A nanobody on a DUF2089 domain-containing protein: side chains at the interface

The surface covered here belongs to a DUF2089 domain-containing protein from Planctomycetota. It is built from helices and one short loop, and it mixes greasy patches with charged residues of both signs. The binder is a nanobody, a single antibody domain that reaches its target mainly through three loops, CDR1, CDR2 and CDR3. Structures and binding effects alike were computed, the effects from a structure prediction model's scoring of the interface; nothing was measured.

Target: MALHPLESLSVEDKEFVLRFVLASGSLKDVAQAYGVSYPTLRTRLDQLIARLNEIAAGRTPDPMAELIASMVDRGQLGTKEAMRLLTTHRQSLAQTKEEQRG
Starting nanobody: QVQLVESGGGLVQAGDSLRLSCAASGRTSGIKSMGWFRQAPGKERERVASIVLPMGVLDYADSVKGRFTISRDNAKRTLYLQMNTLKPEDTAVYYCAAMRNRKWQYWGQGTQVTVSS

Structure prediction before any mutation:
């Protein structure tokens, strides 16, 4: 049985959704309430939207992609390096599926 | 009442790394965010990095993004700032701060970081 897309979110993403909705969709108000810059929140919201679109399309969350995204958010990995890792990871997954059909 | 105590500052050469620590004690319930600020002589205090505790949102000043990493050890109630590839422009007193009631209400005494060329 498939979970509701919101149930698939991490605890931190669920908390972000909660605070965003309680602020009536105002990123400016969330930024002021938590002392965070608006561009950082805009980026976080865009990432959340992208993740929810994947879940709604029936794709299972990918733990490797989530780890890489968190490393970029933490400043531990550059975006260029992150894209190279993701490309290699996705190629590996596609190869595994071909072998299983095989 | 929240007490914040910074440590880990010092004198280093450009290119070196330092790790700052901020131990938090007291009534920490209701703290929304924690962060590191810095003030160089003759300049206004500026935010360096912060973390929104319930959401895990990390926020960095453009001048330190990619070089500094903020993190928190929940068990020790300690906030960290890992500062890599230090530049003379990073020379400042670094302050740990905590936000309650939409205000950066609590501040440590600061720790000096000096980066020589």
């Amino acid at each position: 049985m498939a979970l509701h897309p919101l149930e698939s979110l991490s605890v931190e993403d669920k908390e972000f959704v909660l605070r965003f909705v309680l602020a009536s969709g105002s990123l400016k108000d969330v930024a002021q309430a938590y002392g965070v810059s608006y561009p950082t929140l805009r980026t976080r919201l865009d990432q959340l939207i992208a993740r929810l679109n994947e879940i709604a399309a029936g794709r299972t969350p990918d733990p490797m992609a989530e780890l890489i995204a968190s490393m970029v958010d933490r400043g531990q990995l550059g975006t260029k390096e992150a894209m190279r890792l993701l490309t290699t990871h996705r190629q590996s997954l596609a190869q595994t599926k071909e072998e299983q059909r095989g | 009442q929240v007490q914040l105590v910074e440590s880990g500052g010092g004198l280093v050469q450009a290119g070196d790394s330092l790790r700052l620590s901020c131990a938090a004690s007291g009534r920490t319930s209701g703290i929304k965010s924690m962060g590191w600020f810095r003030q160089a002589p003759g300049k206004e205090r500026e935010r360096v990095a912060s973390i929104v505790l319930p959401m895990g949102v990390l926020d960095y000043a453009d001048s330190v993004k990619g070089r500094f990493t903020i993190s928190r050890d929940n068990a020790k109630r300690t906030l960290y700032l890992q500062m890599n590839t230090l530049k003379p422009e990073d020379t400042a007193v670094y302050y740990c701060a905590a936000m309650r009631n939409r205000k950066w209400q609590y501040w440590g005494q600061g720790t000096q970081v000096t980066v020589s060329s």

Residues are numbered sequentially along each chain. On the target, Y34 sat at the centre of the site, with G35, V36 and S37 in the loop beside it. E12, E15, F16 and R19 lay on one side, D29 and A33 near CDR3, and T40, L41 and R44 under CDR2.

In the starting nanobody, K32 and S33 of CDR1 met Y34. In CDR2, M55 lay across E15, F16, R19 and Y34, V57 touched L41 and R44, and D59 hydrogen-bonded to S37 and T40. In CDR3, M99 covered Y34 and G35, while R102 formed a salt bridge with D29. Each round below changed the template, meaning the best design so far.

1. The mutation was V to I at position 57, in CDR2. It gave a predicted gain, and I57 entered the template. V57 had touched the target's L41 and R44; I57 was listed against R44 only. The contacts don't show a clear cause, though the larger greasy side chain may have filled the space better.

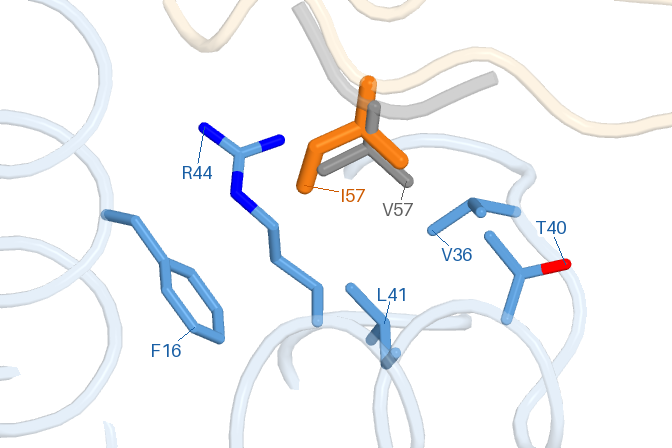
V to I at position 57, old side chain gray and new one orange, with the target's L41 and R44 among the residues in blue. Each close-up shows one of several predicted models, with close polar atoms joined by dashes; a bond that most other predictions lack is treated as absent in the text.

2. Two mutations came together: G to N at position 56 in CDR2, and W to L at position 104 in CDR3. The pair scored below the template, which stayed as it was. N56 settled against the target's E12, where G56 had made only slight contact. W104 had rested on G35, and L104 had no steady contact. Losing that broad aromatic surface probably hurt, but the two effects cannot be separated.

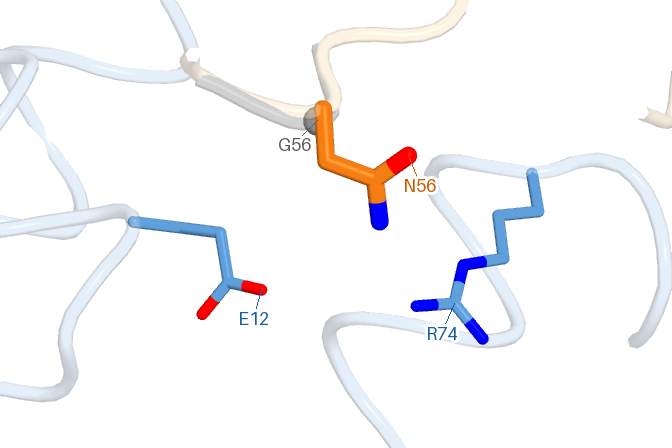
G to N at position 56, with the target's E12 and R74.

3. This round combined L to T at position 58 in CDR2 with R to T at position 102 in CDR3. Predicted binding was weaker, and neither mutation was kept. L58 had lain on the target's R74; T58 only grazed T40. R102 had covered Q32 and A33, which T102 hardly reached. T is also uncharged, so it could not replace the salt bridge R102 made to D29 in the starting design, a likely part of the loss.

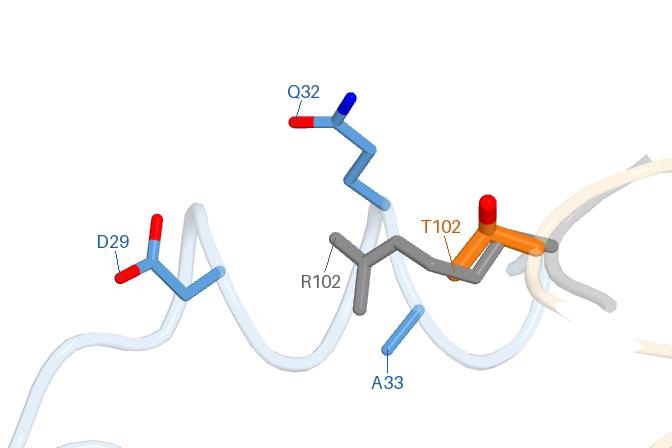
R to T at position 102, with the target's D29, Q32 and A33.

4. I to M at position 57 was joined by R to Y at position 102. The result was a large predicted loss, and the template was unchanged. M57 touched both L41 and R44 on the target, so contact there did not shrink. Y102 kept A33 but not Q32, and it lacks the positive charge that suits D29. That missing charge may explain part of the drop, though M57 cannot be cleared.

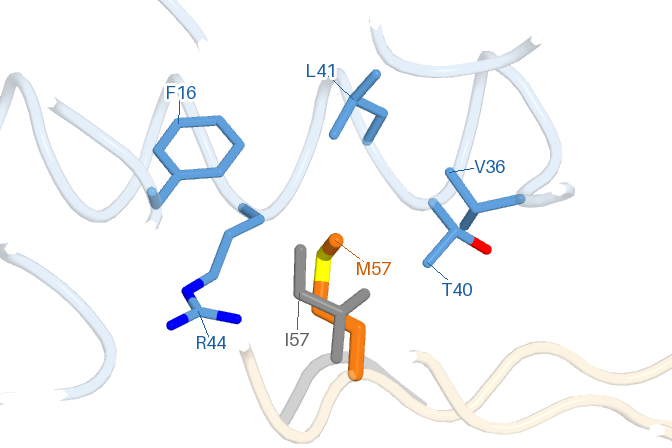
I to M at position 57, with the target's F16, L41 and R44 among the residues drawn.

5. K to D at position 32 in CDR1 was paired with M to L at position 99 in CDR3. The pair was expected to enhance affinity, and both entered the template. D32 still lay against the target's Y34, as K32 had. L99 also kept Y34 but let go of G35. The contacts barely changed, so they do not explain the gain or say which mutation brought it.

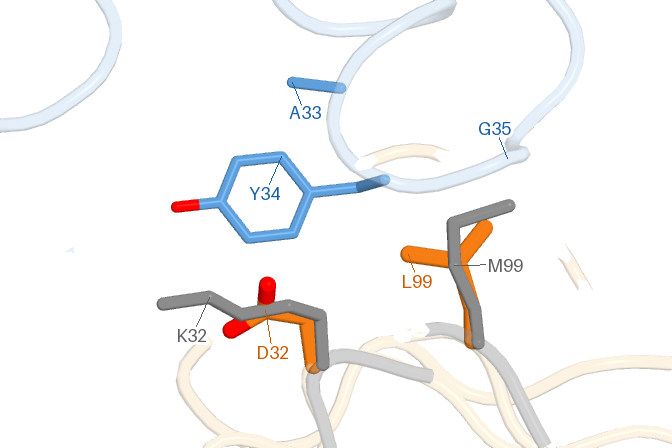
K to D at position 32 and M to L at position 99, with the target's A33, Y34 and G35.

6. V to I at position 52 in CDR2 came with R to Y at position 102. Together they scored far below the template and were dropped. I52 touched Y34 and V36 on the target, just as V52 had, and Y102 still covered A33. The binder's R47 even gained a hydrogen bond to the backbone of G35. As in round 4, Y102 brought no positive charge to the area near D29, which is a plausible reason for the loss.

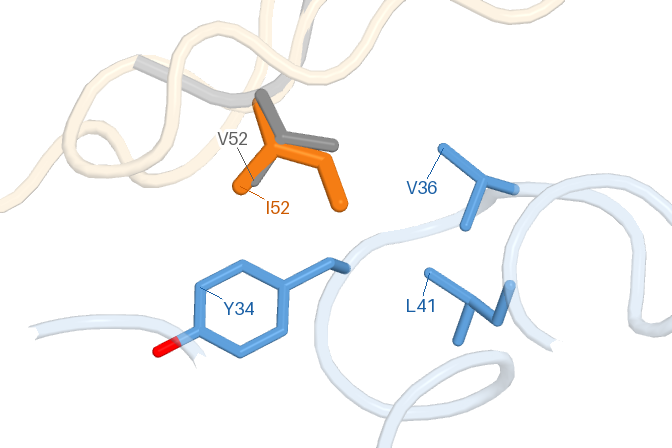
V to I at position 52, with the target's Y34, V36 and L41.

7. Both mutations fell in CDR3: L to M at position 99 and W to R at position 104. Predicted binding was much weaker, and the template stood. L99 had covered the target's Y34 and W104 had covered G35; neither replacement kept a steady contact. The side chain of S33 also lost its hydrogen bond to the backbone of Y34. A charged R is probably a poor stand-in for a large aromatic ring here.

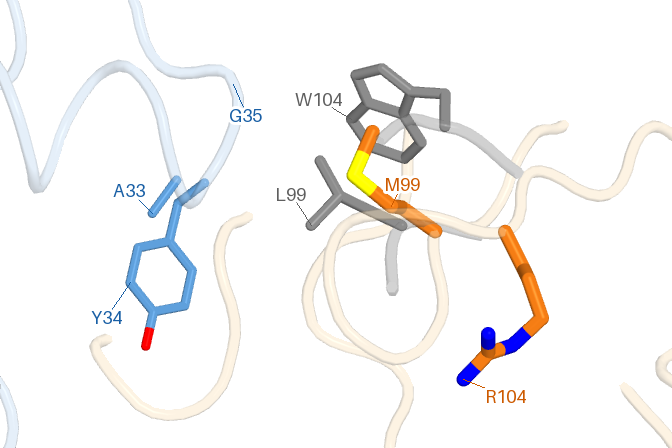
L to M at position 99 and W to R at position 104, with the target's A33, Y34 and G35.

8. In CDR2, M to R at position 55 was combined with L to W at position 58. The outcome was a predicted loss, and neither was kept. M55 had spanned E15, F16, R19 and Y34 on the target. R55 moved to V11 and E12, and its backbone bonded to R19 instead of R44. W58 covered D73 and R74, but this did not make up the difference. A positive charge probably fits poorly beside F16 and R19.

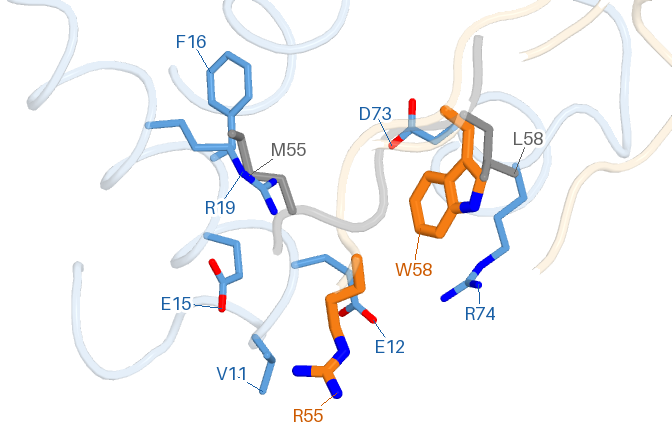
M to R at position 55 and L to W at position 58, with the target's E12, E15, F16, R19 and R74 among the residues drawn.

9. V to A at position 52 was tried alone. It left predicted binding about level with the template, so V52 stayed. A52 kept the target's Y34 but no longer reached V36, as expected of a smaller side chain. Nearby, M55 picked up V30 and I57 picked up F16, which may have balanced the loss.

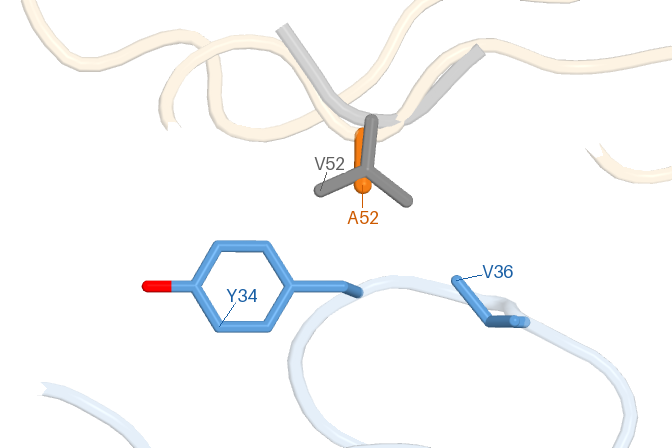
V to A at position 52, with the target's Y34 and V36.

10. D to E at position 32 was made along with D to T at position 59 in CDR2. It brought a large predicted loss, and the template was unchanged. The nanobody took up a different pose. E32 left the target's Y34 for T79, and T59 lost every contact D59 had made with V36, S37 and T40. Losing the acidic group at 59 probably mattered, but E32 changed at the same time.

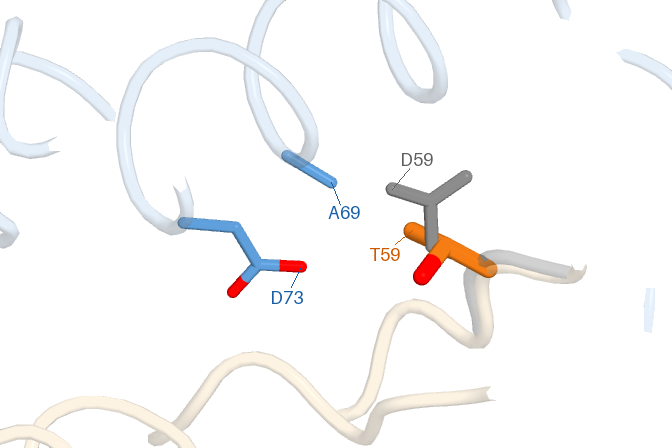
D to T at position 59, with the old binder laid onto the new pose and the target's A69 and D73.

11. V to A at position 52 returned, now with P to A at position 54, also in CDR2. The pair scored above the template, and both were carried forward. A52 kept the target's Y34 and A54 kept E15. The side chain of S50 gained a hydrogen bond to the backbone of G35, and I57 reached F16 and L41. V52A alone had changed nothing, so the gain seems to need P54A, either by itself or in combination.

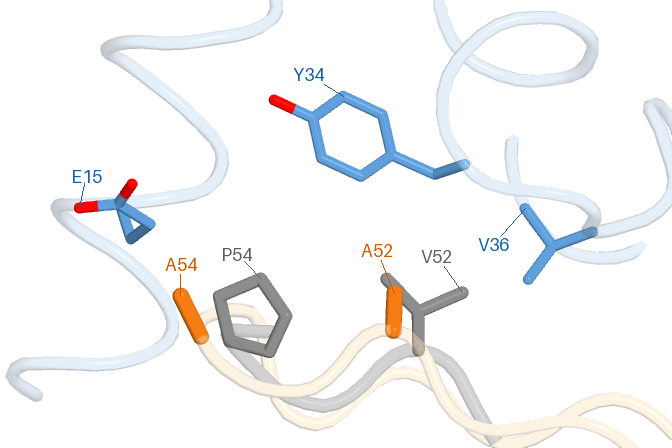
V to A at position 52 and P to A at position 54, with the target's E15, Y34 and V36.

12. S to F at position 50 was coupled with D to S at position 59, both in CDR2. Affinity was predicted to fall sharply, and the template stayed. The pose shifted. F50 lay on the target's G35 and V36 but could not keep the hydrogen bond of S50. S59 only brushed T40, and R102 lost its salt bridge with D29. S is shorter than D and uncharged, which may be why it failed to hold the site.

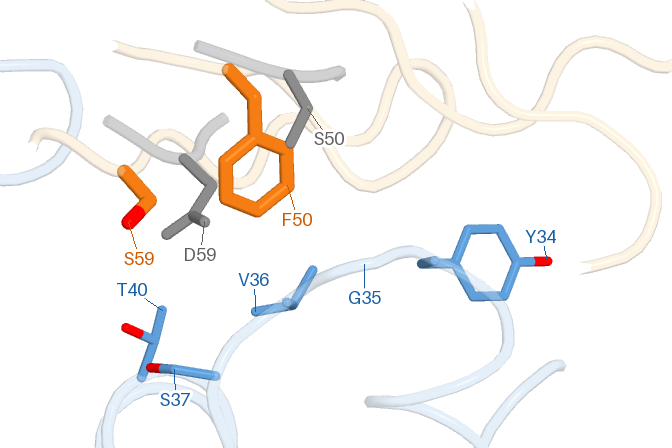
S to F at position 50 and D to S at position 59, with the target's G35, V36, S37 and T40 among the residues drawn.

13. D to M at position 32 was paired with M to D at position 55. The pair scored far below the template and went no further. M32 kept the target's Y34 and added R19. D55 hydrogen-bonded to Y34 but gave up F16, R19 and the backbone bond to R44. A short, charged side chain likely suits the greasy F16 badly, and it also sat near the acidic E12 and E15.

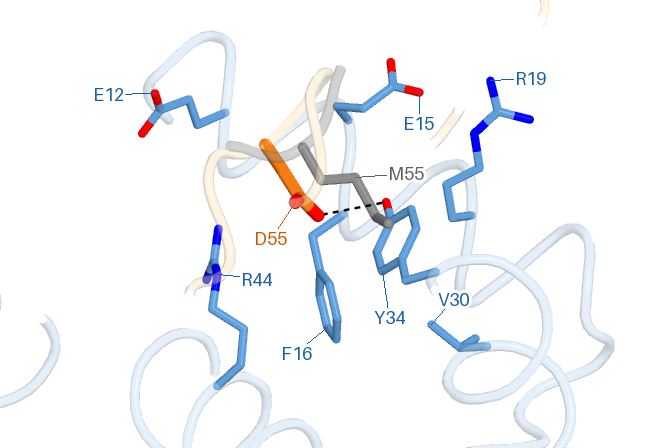
M to D at position 55, with the target's E12, E15, F16, R19, Y34 and R44 among the residues drawn.

14. L to I at position 58 was a single mutation. It made no real difference to predicted binding, and L58 was retained. In this template L58 only grazed the target's T40, and I58 did the same. With so little contact at stake, a neutral result is unsurprising.

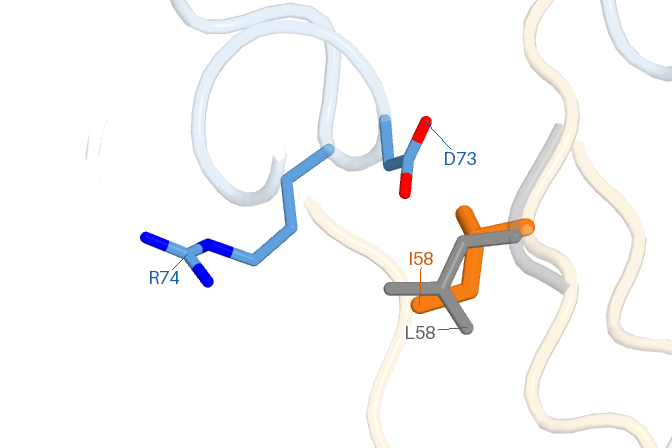
L to I at position 58, with the target's D73 and R74.

15. D to M at position 32 appeared again, this time with I to D at position 57. A large predicted loss followed, and neither was adopted. D57 formed a salt bridge with the target's R44 but gave up F16 and L41. The pose shifted, and S50 lost its bond to G35. The new charge pair evidently did not offset the other changes, perhaps because D is a poor match for greasy neighbours.

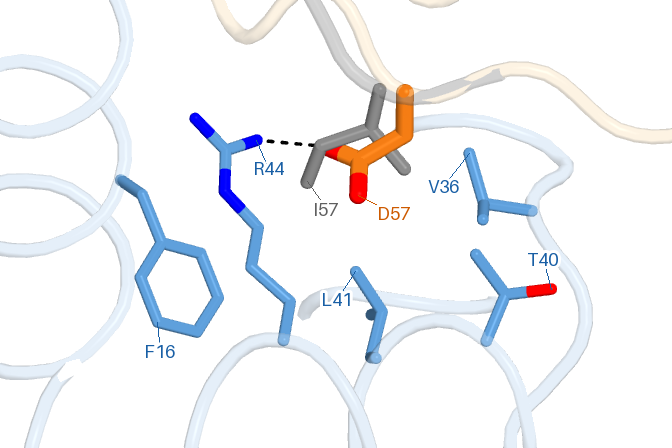
I to D at position 57, with the target's F16, V36, T40, L41 and R44.

16. G to R at position 56 was combined with L to V at position 58. Predicted binding matched the template's, so the template was left alone. R56 formed a salt bridge with the target's E12, while V58 merely grazed T40, as L58 had. The added charge pair brought no net predicted benefit, and the contacts do not say why.

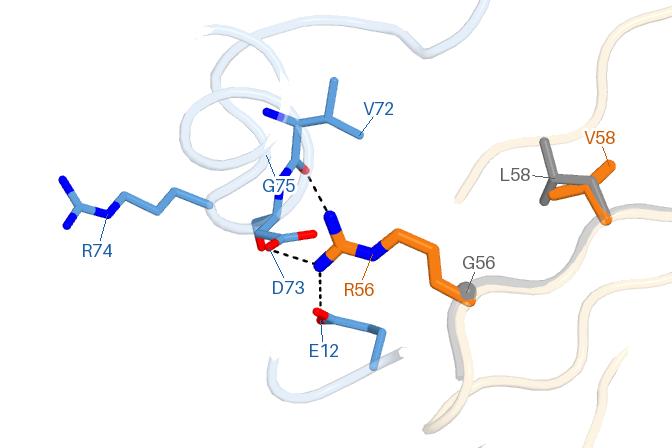
G to R at position 56 and L to V at position 58, with the old binder laid onto the new pose and the target's E12, D73 and R74 among the residues drawn.

17. D to S at position 32 was joined by A to I at position 54. The design was expected to have much reduced affinity, and the template held. S32 hydrogen-bonded to the backbone of the target's A33 and still touched Y34, and I54 stayed on E15. Yet L99 came away from Y34 and W104 from G35. The bulkier I54 may have disturbed the fit, but S32 could equally be responsible.

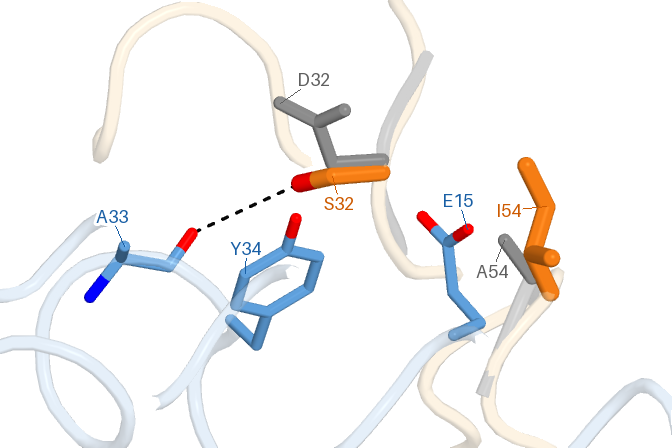
D to S at position 32 and A to I at position 54, with the target's E15, A33 and Y34.

18. M to Y at position 55 came with R to E at position 102. Predicted binding was far weaker, and both were rejected. Y55 kept all of M55's contacts and added a hydrogen bond to the target's Y34. E102 still touched A33 but lost the salt bridge with D29. Two negative charges would be expected to repel, so E102 is the likelier culprit, though the pair was never split.

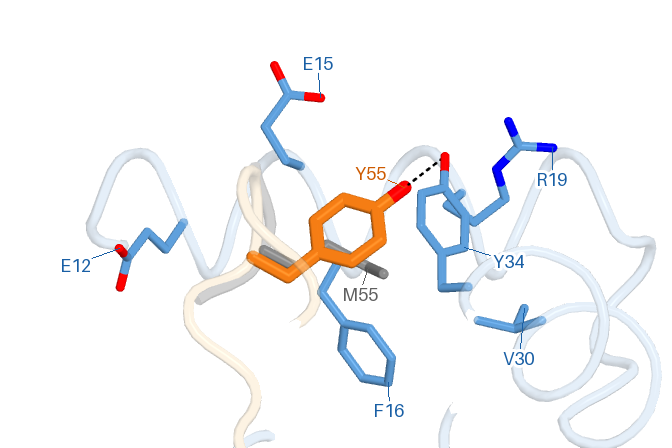
M to Y at position 55, with the target's E15, F16, R19 and Y34 among the residues drawn.

The best design overall was the template from round 11, carrying D32, A52, A54, I57 and L99. It scored far above the starting nanobody, and its predicted interface was confident.

Final nanobody: QVQLVESGGGLVQAGDSLRLSCAASGRTSGIDSMGWFRQAPGKERERVASIALAMGILDYADSVKGRFTISRDNAKRTLYLQMNTLKPEDTAVYYCAALRNRKWQYWGQGTQVTVSS

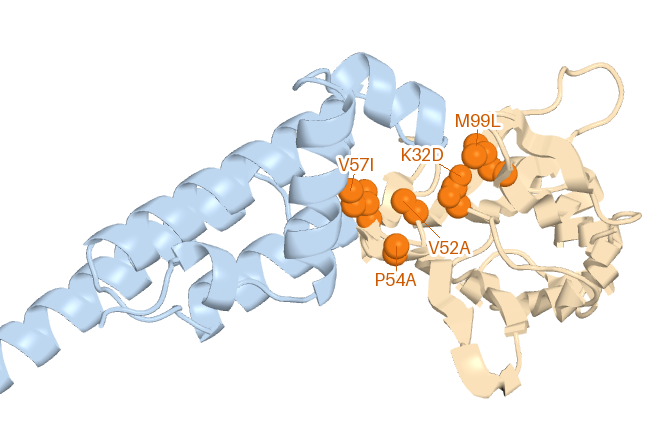
The whole final complex, target pale blue and binder pale orange, with the side chains that differ from the start as orange spheres.

What this target wants from a binder, as far as the predictions go, is a greasy centre held in place by a few well-matched polar contacts. At position 55 they favor M, long and uncharged, across E15, F16, R19 and Y34; R, D and Y all came with losses. At position 57 they favor I beside F16, L41 and R44. The step from V was tested alone, while M and D failed only in company.

Position 102 is best left as R, opposite D29: T, Y and E each accompanied a loss, always with a second mutation. D59 looks similarly demanding, since both T and S coincided with large losses and a moved pose. W104 is favored over L or R against G35, and L99 over M against Y34, again from paired mutations. S50 is worth keeping for its bond to G35, though only F was tried.

Small side chains suit positions 52 and 54, where A at both gave a gain and I at either accompanied a large loss. D32 belongs to the best design, but its own share was never isolated. Position 58 tolerates L, I or V, and position 56 offers little reward even for a new salt bridge. The predictions therefore advise against swapping greasy contacts for charge near F16 and L41, removing the positive charge facing D29, or adding bulk beside Y34 and E15.